Student: The target is the pyridoxamine 5'-phosphate oxidase N-terminal domain-containing protein from Chloroflexota.

Its sequence: MTWQEFAQQAPELAALGQERLELNGLVMVGTLRKNGWPRISPVEPLFSNGQLYLGMMWHSQKALDLLKDPRCTIHNAVTDRQGSEGEFSIYGRAFDITNPGERQEYVRALFEKVGFQPEDREFHCFTVDIQSAAASTLVGEELHHQVWRAK

The starting minibinder: MKKYRVRLTYPKDKVSLDQMRYVLFLLASSNIDPEDGSSMTMKSTEDGNIITTDVELVLEDDDNAFDIFVYNLKMQLQMKGQFPYTKVEAEEL

Structure prediction before any mutation:
């Protein structure tokens, strides 16, 4: 499911997830190397029109991993040992957007955020077909879990 | 493997060292895989308002590897609003 479809099915979990994924300006993306070993890389997330985009440098190692094997996991970046930021993760399959209109939406959203507009297609813009989402929240001494799965 | 240098020259009142470190951190994580012998190091020096950051790279002997790094560096500088103030000098060592 797209982020928007996920958000329609689990609006509270999606709102919490977006807050946590955006909090520190980076998310951690797990990808698969060609030899099957994991890679973890920081990525700047972009939310626009209810969709999640993962922009990646042209021919970056993480982008090449996804072009060969689209399986990935995304986790919020955490900065402290106290659990104050919570945890949010999704896993699914990431696909580089080729539709010109949808790439234009990403470019417009990127320009609004950072004032930059790519002149050609020498960048990657991934969207995620989401299979599962989970959040963990520490409330006082209690740990609360929320899980959603695509059917 | 080949060696390269990128020299970044910028005024510290327009471009913070922390912002430049962030850009270079993203490039290191995206373009450098130490398991194949690739590496990136950086050293910054200050002279008044001018910071010079020297980036040394060891990359595979691929005609495009350095050009892709420099392209991605310039793209990241533009995205963070640093490009108008930052001189970029790239060379093979």
């Amino acid at each position: 499911m797209t982020w928007q479809e996920f958000a329609q099915q689990a609006p509270e979990l999606a709102a919490l997830g977006q807050e946590r994924l955006e909090l520190n300006g980076l998310v951690m993306v797990g990808t698969l190397r060609k030899n099957g070993w994991p890679r973890i890389s920081p990525v700047e997330p972009l939310f626009s029109n209810g969709q999640l985009y993962l922009g990646m440098m042209w021919h970056s190692q993480k982008a090449l991993d996804l072009l060969k094997d689209p399986r990935c996991t995304i986790h919020n970046a955490v900065t402290d040992r106290q659990g104050s930021e919570g945890e949010f993760s999704i896993y699914g399959r990431a696909f580089d957007i080729t539709n010109p209109g949808e790439r234009q939406e990403y470019v417009r959203a990127l320009f609004e955020k950072v004032g930059f507009q790519p002149e050609d297609r020498e960048f990657h813009c991934f969207t995620v077909d989401i299979q599962s989402a989970a959040a963990s929240t520490l409330v006082g001494e209690e740990l609360h879990h929320q899980v959603w799965r695509a059917k | 493997m080949k060696k390269y240098r990128v020299r970044l020259t910028y005024p510290k009142d327009k471009v913070s060292l922390d912002q430049m470190r962030y850009v270079l951190f993203l490039l290191a994580s995206s373009n450098i895989d130490p398991e194949d012998g690739s590496s990136m190091t950086m050293k910054s020096t200050e002279d008044g308002n001018i910071i010079t950051t020297d980036v040394e790279l060891v990359l595979e002997d691929d005609d495009n590897a350095f050009d892709i790094f420099v392209y991605n560096l310039k793209m990241q500088l533009q995205m963070k609003g640093q490009f108008p103030y930052t001189k970029v000098e790239a060379e093979e060592l």

Tutor: All structures and binding changes here are computed predictions, with nothing measured in a lab.

Student: The first trial makes p.Met79Leu and p.Lys80Gln in the binder's second helix. What do the old residues touch, and what happens?

Tutor: The starting design has no reliable placement on the target, so its contacts are unknown. Predicted affinity stays about the same, the placement remains uncertain, and neither replacement is kept.

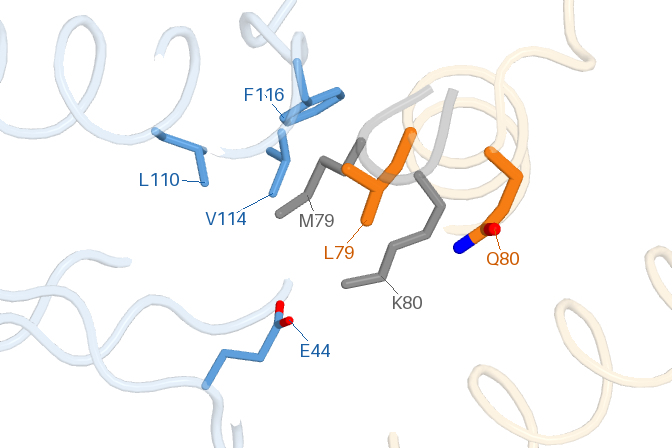
Binder p.Met79Leu and p.Lys80Gln, old side chains in gray and new in orange, with target Glu44, Leu110, Val114 and Phe116 in blue. Here and below, any dashes link polar atoms that lie close in one sampled model; the description keeps to bonds found in a majority of the models.

Student: What about p.Gln76Met and p.Gln78Val in the same helix?

Tutor: Neither glutamine has a known partner. The calculation shows no real preference. Making both positions hydrophobic does not settle the binder, so the glutamines stay.

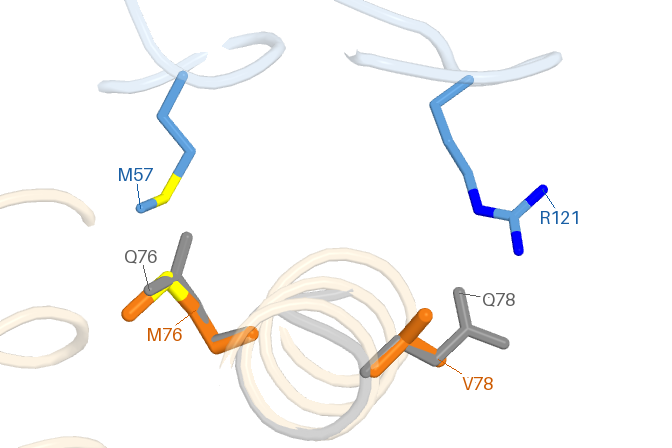
Binder p.Gln76Met and p.Gln78Val with target Met57 and Arg121, the old binder laid onto the new pose.

Student: And p.Asp33Phe in a binder loop, with p.Met79Tyr?

Tutor: These put aromatic rings in place of an acid and a flexible hydrophobic chain, both with unknown contacts. Predicted affinity decreases, and the pair is dropped. There is no dependable structure to explain why.

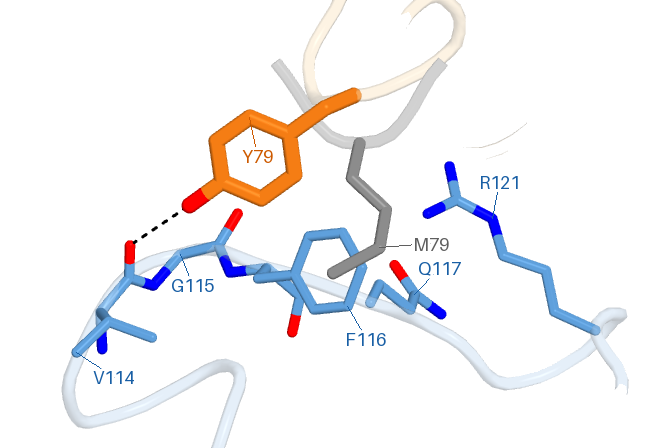
Binder p.Met79Tyr with target Val114, Phe116 and Arg121, the old binder laid onto the new pose.

Student: What does p.Asn72Asp do alone?

Tutor: It turns a second-helix amide, whose partners are unclear, into an acid of similar size. This is disfavored by the calculation and discarded. The added charge or lost hydrogen-bond donor may matter, but the variant cannot be placed well enough to tell.

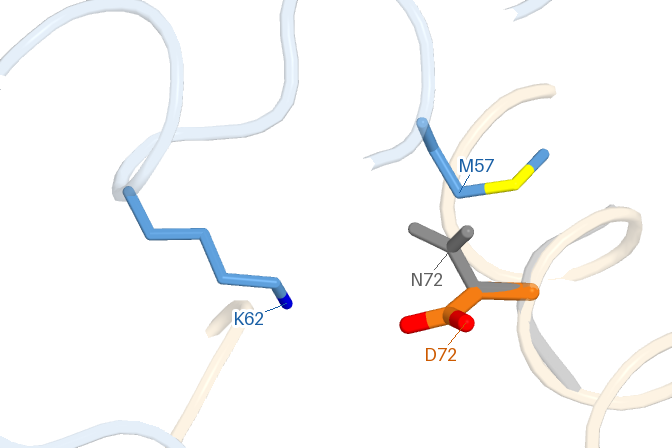
Binder p.Asn72Asp with target Met57 and Lys62, the old binder laid onto the new pose.

Student: How about a positive charge in that helix, with p.Met75Arg?

Tutor: Binder Met75 has no assignable contacts. Predicted affinity is essentially unchanged, and arginine brings no clear binding position, so methionine remains.

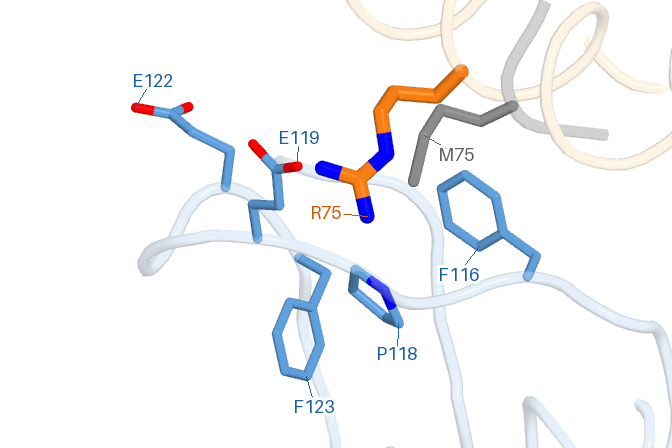
Binder p.Met75Arg with target Phe116, Pro118, Glu122 and Phe123.

Student: The next trial pairs p.Leu26Ala in the binder's first helix with p.Asp33Pro.

Tutor: That trims a side chain and restricts the loop's backbone, at positions whose neighbors on the target are unknown. Predicted affinity holds roughly level. The complex is still ill defined, and neither replacement carries forward.

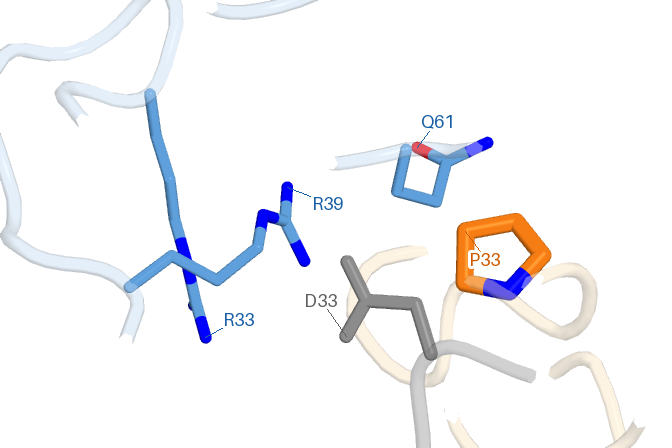
Binder p.Asp33Pro with target Arg33, Arg39 and Gln61.

Student: What follows from p.Ile68Gln and p.Gln76Lys?

Tutor: Both are in the second helix, again without trustworthy starting contacts. Predicted affinity falls, so they are set aside. With the variant's placement also unresolved, I cannot separate losing a hydrophobic group from adding a charge.

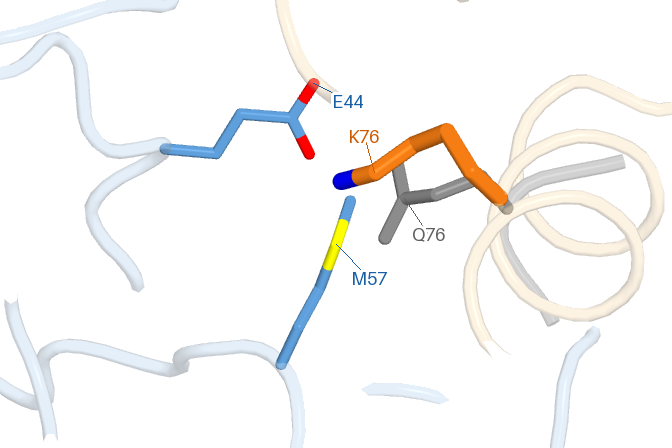
Binder p.Gln76Lys with target Glu44 and Met57.

Student: And p.Ile68Thr by itself?

Tutor: Whatever binder Ile68 may touch, threonine offers similar branching in a smaller, more polar form. The calculation rates the two about equally. No firm pose emerges, and isoleucine stays.

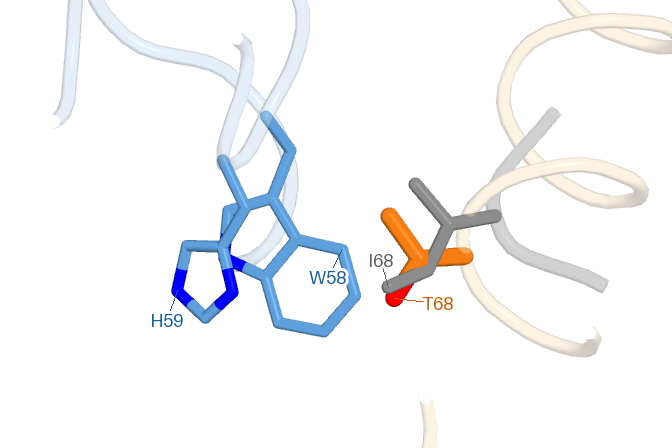
Binder p.Ile68Thr with target Trp58 and His59.

Student: What about p.Leu26Tyr with p.Asp33Gly?

Tutor: The first helix gains a ring and the loop gains flexibility, where the old contacts are undetermined. Predicted affinity hardly moves, and the orientation stays doubtful. The starting sequence is still the best design so far.

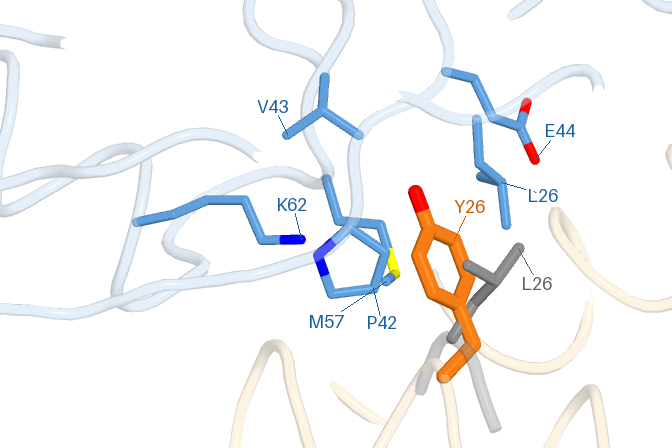
Binder p.Leu26Tyr with target Leu26, Pro42, Glu44 and Met57.

Student: How do p.Met75Phe and p.Gln78Glu fare in the second helix?

Tutor: Neither old residue has established partners. Predicted affinity rises sharply, making this the best design so far. The binder now has a credible pose: its Phe75 rests against target Phe116, Pro118, Arg121 and Phe123, while its Glu78 lies against target Phe116 and forms a salt bridge with Arg121.

A ring plausibly suits this largely aromatic loop, and an acid complements its arginine. The replacements arrive together, though, so neither earns the credit alone.

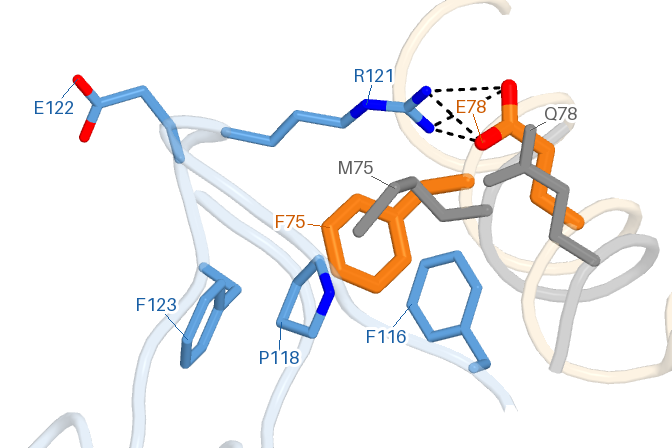
Binder p.Met75Phe and p.Gln78Glu with target Phe116, Pro118, Arg121 and Phe123.

Student: On that design, what do p.Asn31Phe and p.Asn49Asp do?

Tutor: Binder Asn31, in the first helix, only grazes target Met57 and Gln61, and binder Asn49, in a loop, has no consistent contact. Predicted affinity increases, and both replacements are kept.

Binder Phe31 settles against target Met57, His59 and Ser60. Hydrogen bonds appear from binder Ser29 to target Lys62 and from binder Asp36 to target Gln61, although binder Ser30 stops packing against target Met57. The ring probably covers more surface than the amide could. Binder Asp49 has no lasting contact either, but its contribution cannot be excluded.

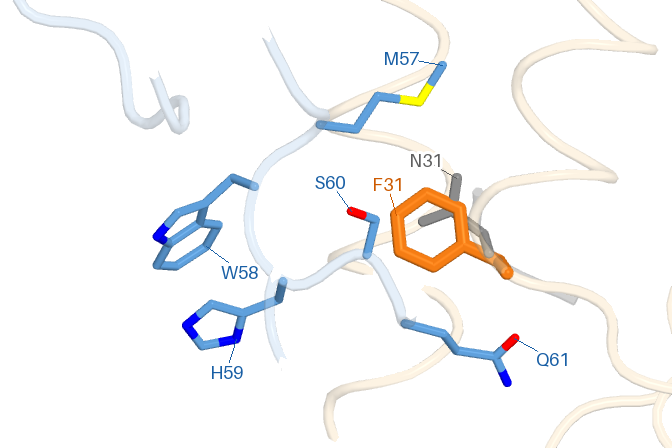
Binder p.Asn31Phe with target Met57, His59, Ser60 and Gln61.

Student: What happens with p.Met79Leu, this time on its own?

Tutor: Binder Met79 now sits against target Leu110 and Phe116. The replacement is favored by the calculation and joins the best design so far. Leucine keeps target Leu110 and trades Phe116 for Phe111. Binder Phe75 also gains target Phe111 while leaving Phe116 and Pro118, binder Glu78 leaves target Phe116, and binder Ser30 regains target Met57.

The branched chain may fit this hydrophobic target helix more snugly. The same replacement makes no evident difference in the first trial, so its value may depend on an already positioned binder, or be masked there by p.Lys80Gln.

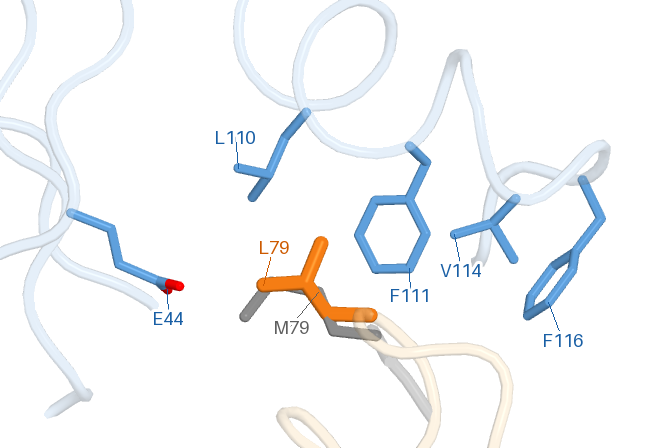
Binder p.Met79Leu with target Leu110, Phe111, Val114 and Phe116.

Student: Next come p.Ser30Asp and p.Glu78Gln, one in each helix.

Tutor: Binder Ser30 touches target Met57 and shares a backbone-to-backbone hydrogen bond with Gln61. Binder Glu78 lies against target Phe111 and pairs with the charge of Arg121. Predicted affinity falls steeply, and both replacements are rejected.

Binder Asp30 keeps the serine's contacts, adding target Ser60 and a salt bridge to Lys62. Binder Gln78 moves to target Phe116 and has no salt bridge. Elsewhere, binder Glu35, Tyr71 and Phe75 gain target Arg33, Asp120 and Pro118, respectively, but binder Tyr22 and Phe25 lose target Glu44 and Pro42. The missing charge pair, a disturbed first helix, or both may outweigh the gains.

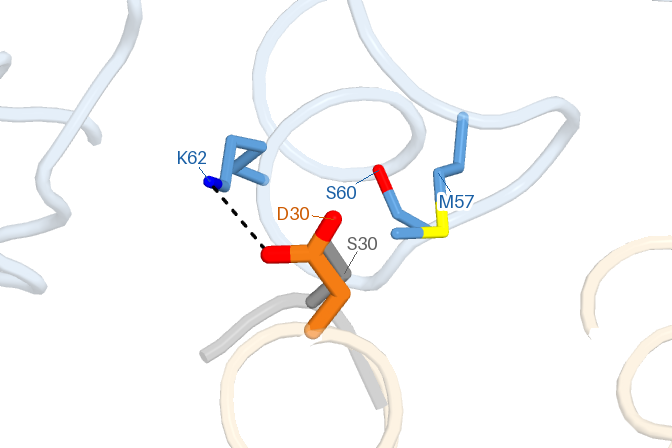
Binder p.Ser30Asp with target Met57, Ser60 and Lys62.

Student: And p.Ser30Asn with p.Leu79Phe?

Tutor: Binder Ser30 again starts against target Met57 and Gln61, and binder Leu79 against target Leu110 and Phe111. The pair is strongly disfavored by the calculation and is not kept.

Binder Asn30 retains the serine's contacts, reaches target Ser60 and hydrogen-bonds to Lys62. Binder Phe79 shifts to target Val114 and Phe116, and binder Phe75 returns to target Phe116 and Pro118. Once more, binder Tyr22 and Phe25 lose target Glu44 and Pro42. That shared loss suggests a larger residue at position 30 displaces the first helix, though neither trial isolates it.

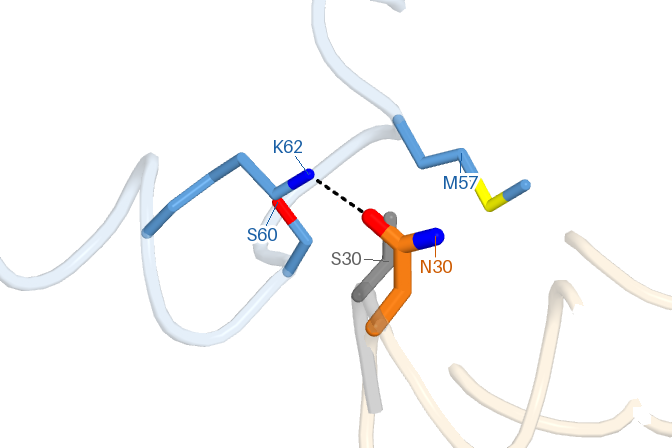
Binder p.Ser30Asn with target Met57, Ser60 and Lys62.

Student: What about p.Asn72Leu and p.Gly81Leu?

Tutor: Binder Asn72 leans on target Met57 and hydrogen-bonds to the backbone of Trp58. Binder Gly81, in a loop, just brushes target Val114. Predicted affinity decreases greatly, so the pair is dropped, and the variant has no reliable pose. Leucine's side chain cannot supply that hydrogen bond, and replacing glycine may crowd or strain the loop. Either could be responsible.

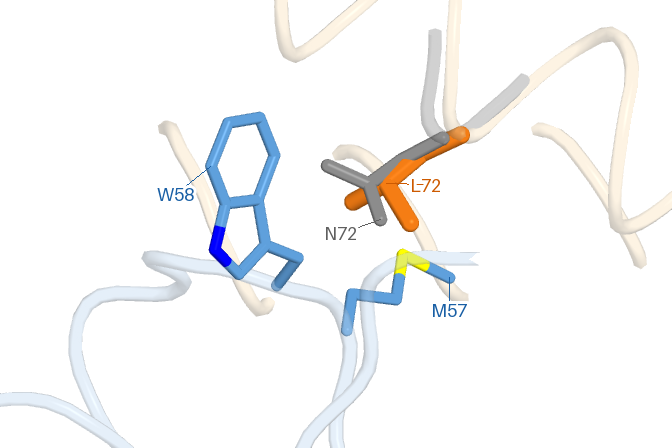
Binder p.Asn72Leu with target Met57 and Trp58, the variant laid onto the earlier design's pose.

Student: Which design is best overall?

Tutor: The one carrying p.Asn31Phe, p.Asn49Asp, p.Met75Phe, p.Gln78Glu and p.Met79Leu. Its predicted affinity is far above the start's, and its interface is modelled with confidence.

Its sequence: MKKYRVRLTYPKDKVSLDQMRYVLFLLASSFIDPEDGSSMTMKSTEDGDIITTDVELVLEDDDNAFDIFVYNLKFQLELKGQFPYTKVEAEEL

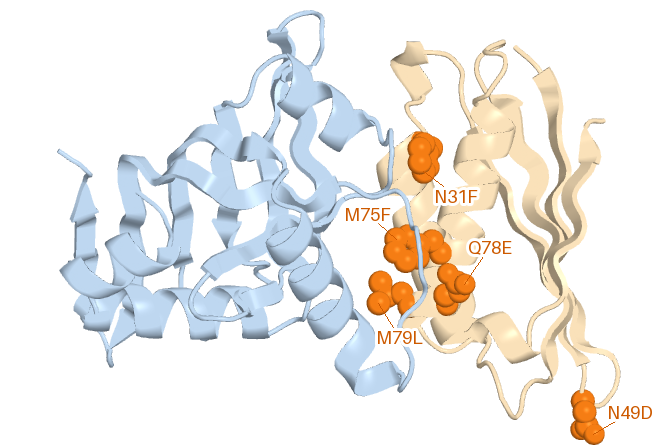
The whole final complex, target pale blue and binder pale orange, with side chains that differ from the start as orange spheres.

Student: So what does this target want from a binder?

Tutor: The predictions favor two helices that combine hydrophobic packing with well-placed polar groups. On the binder's second helix, that means an aromatic ring at 75 against target Phe111, Arg121 and Phe123, together with an acid at 78 for target Arg121, and leucine at 79 for target Leu110 and Phe111. On the first, they favor a ring at 31 over target Met57, His59 and Ser60, beside a small serine at 30.

Unchanged residues complete the modelled interface. Binder Asn72 and Tyr71 hydrogen-bond to the target backbone at Trp58 and Glu122, respectively. Binder Tyr22 and Lys80 engage target Glu44, binder Phe25 covers target Pro42, and binder Asp33 forms salt bridges with target Arg33 and Arg39.

The calculations argue against enlarging binder Ser30 or Gly81, neutralizing Glu78, putting a ring at 79 or replacing Asn72, though most of those warnings come from paired replacements. They also favor preserving the fit of both helices over simply adding contacts, since even new salt bridges can accompany a large fall in predicted affinity.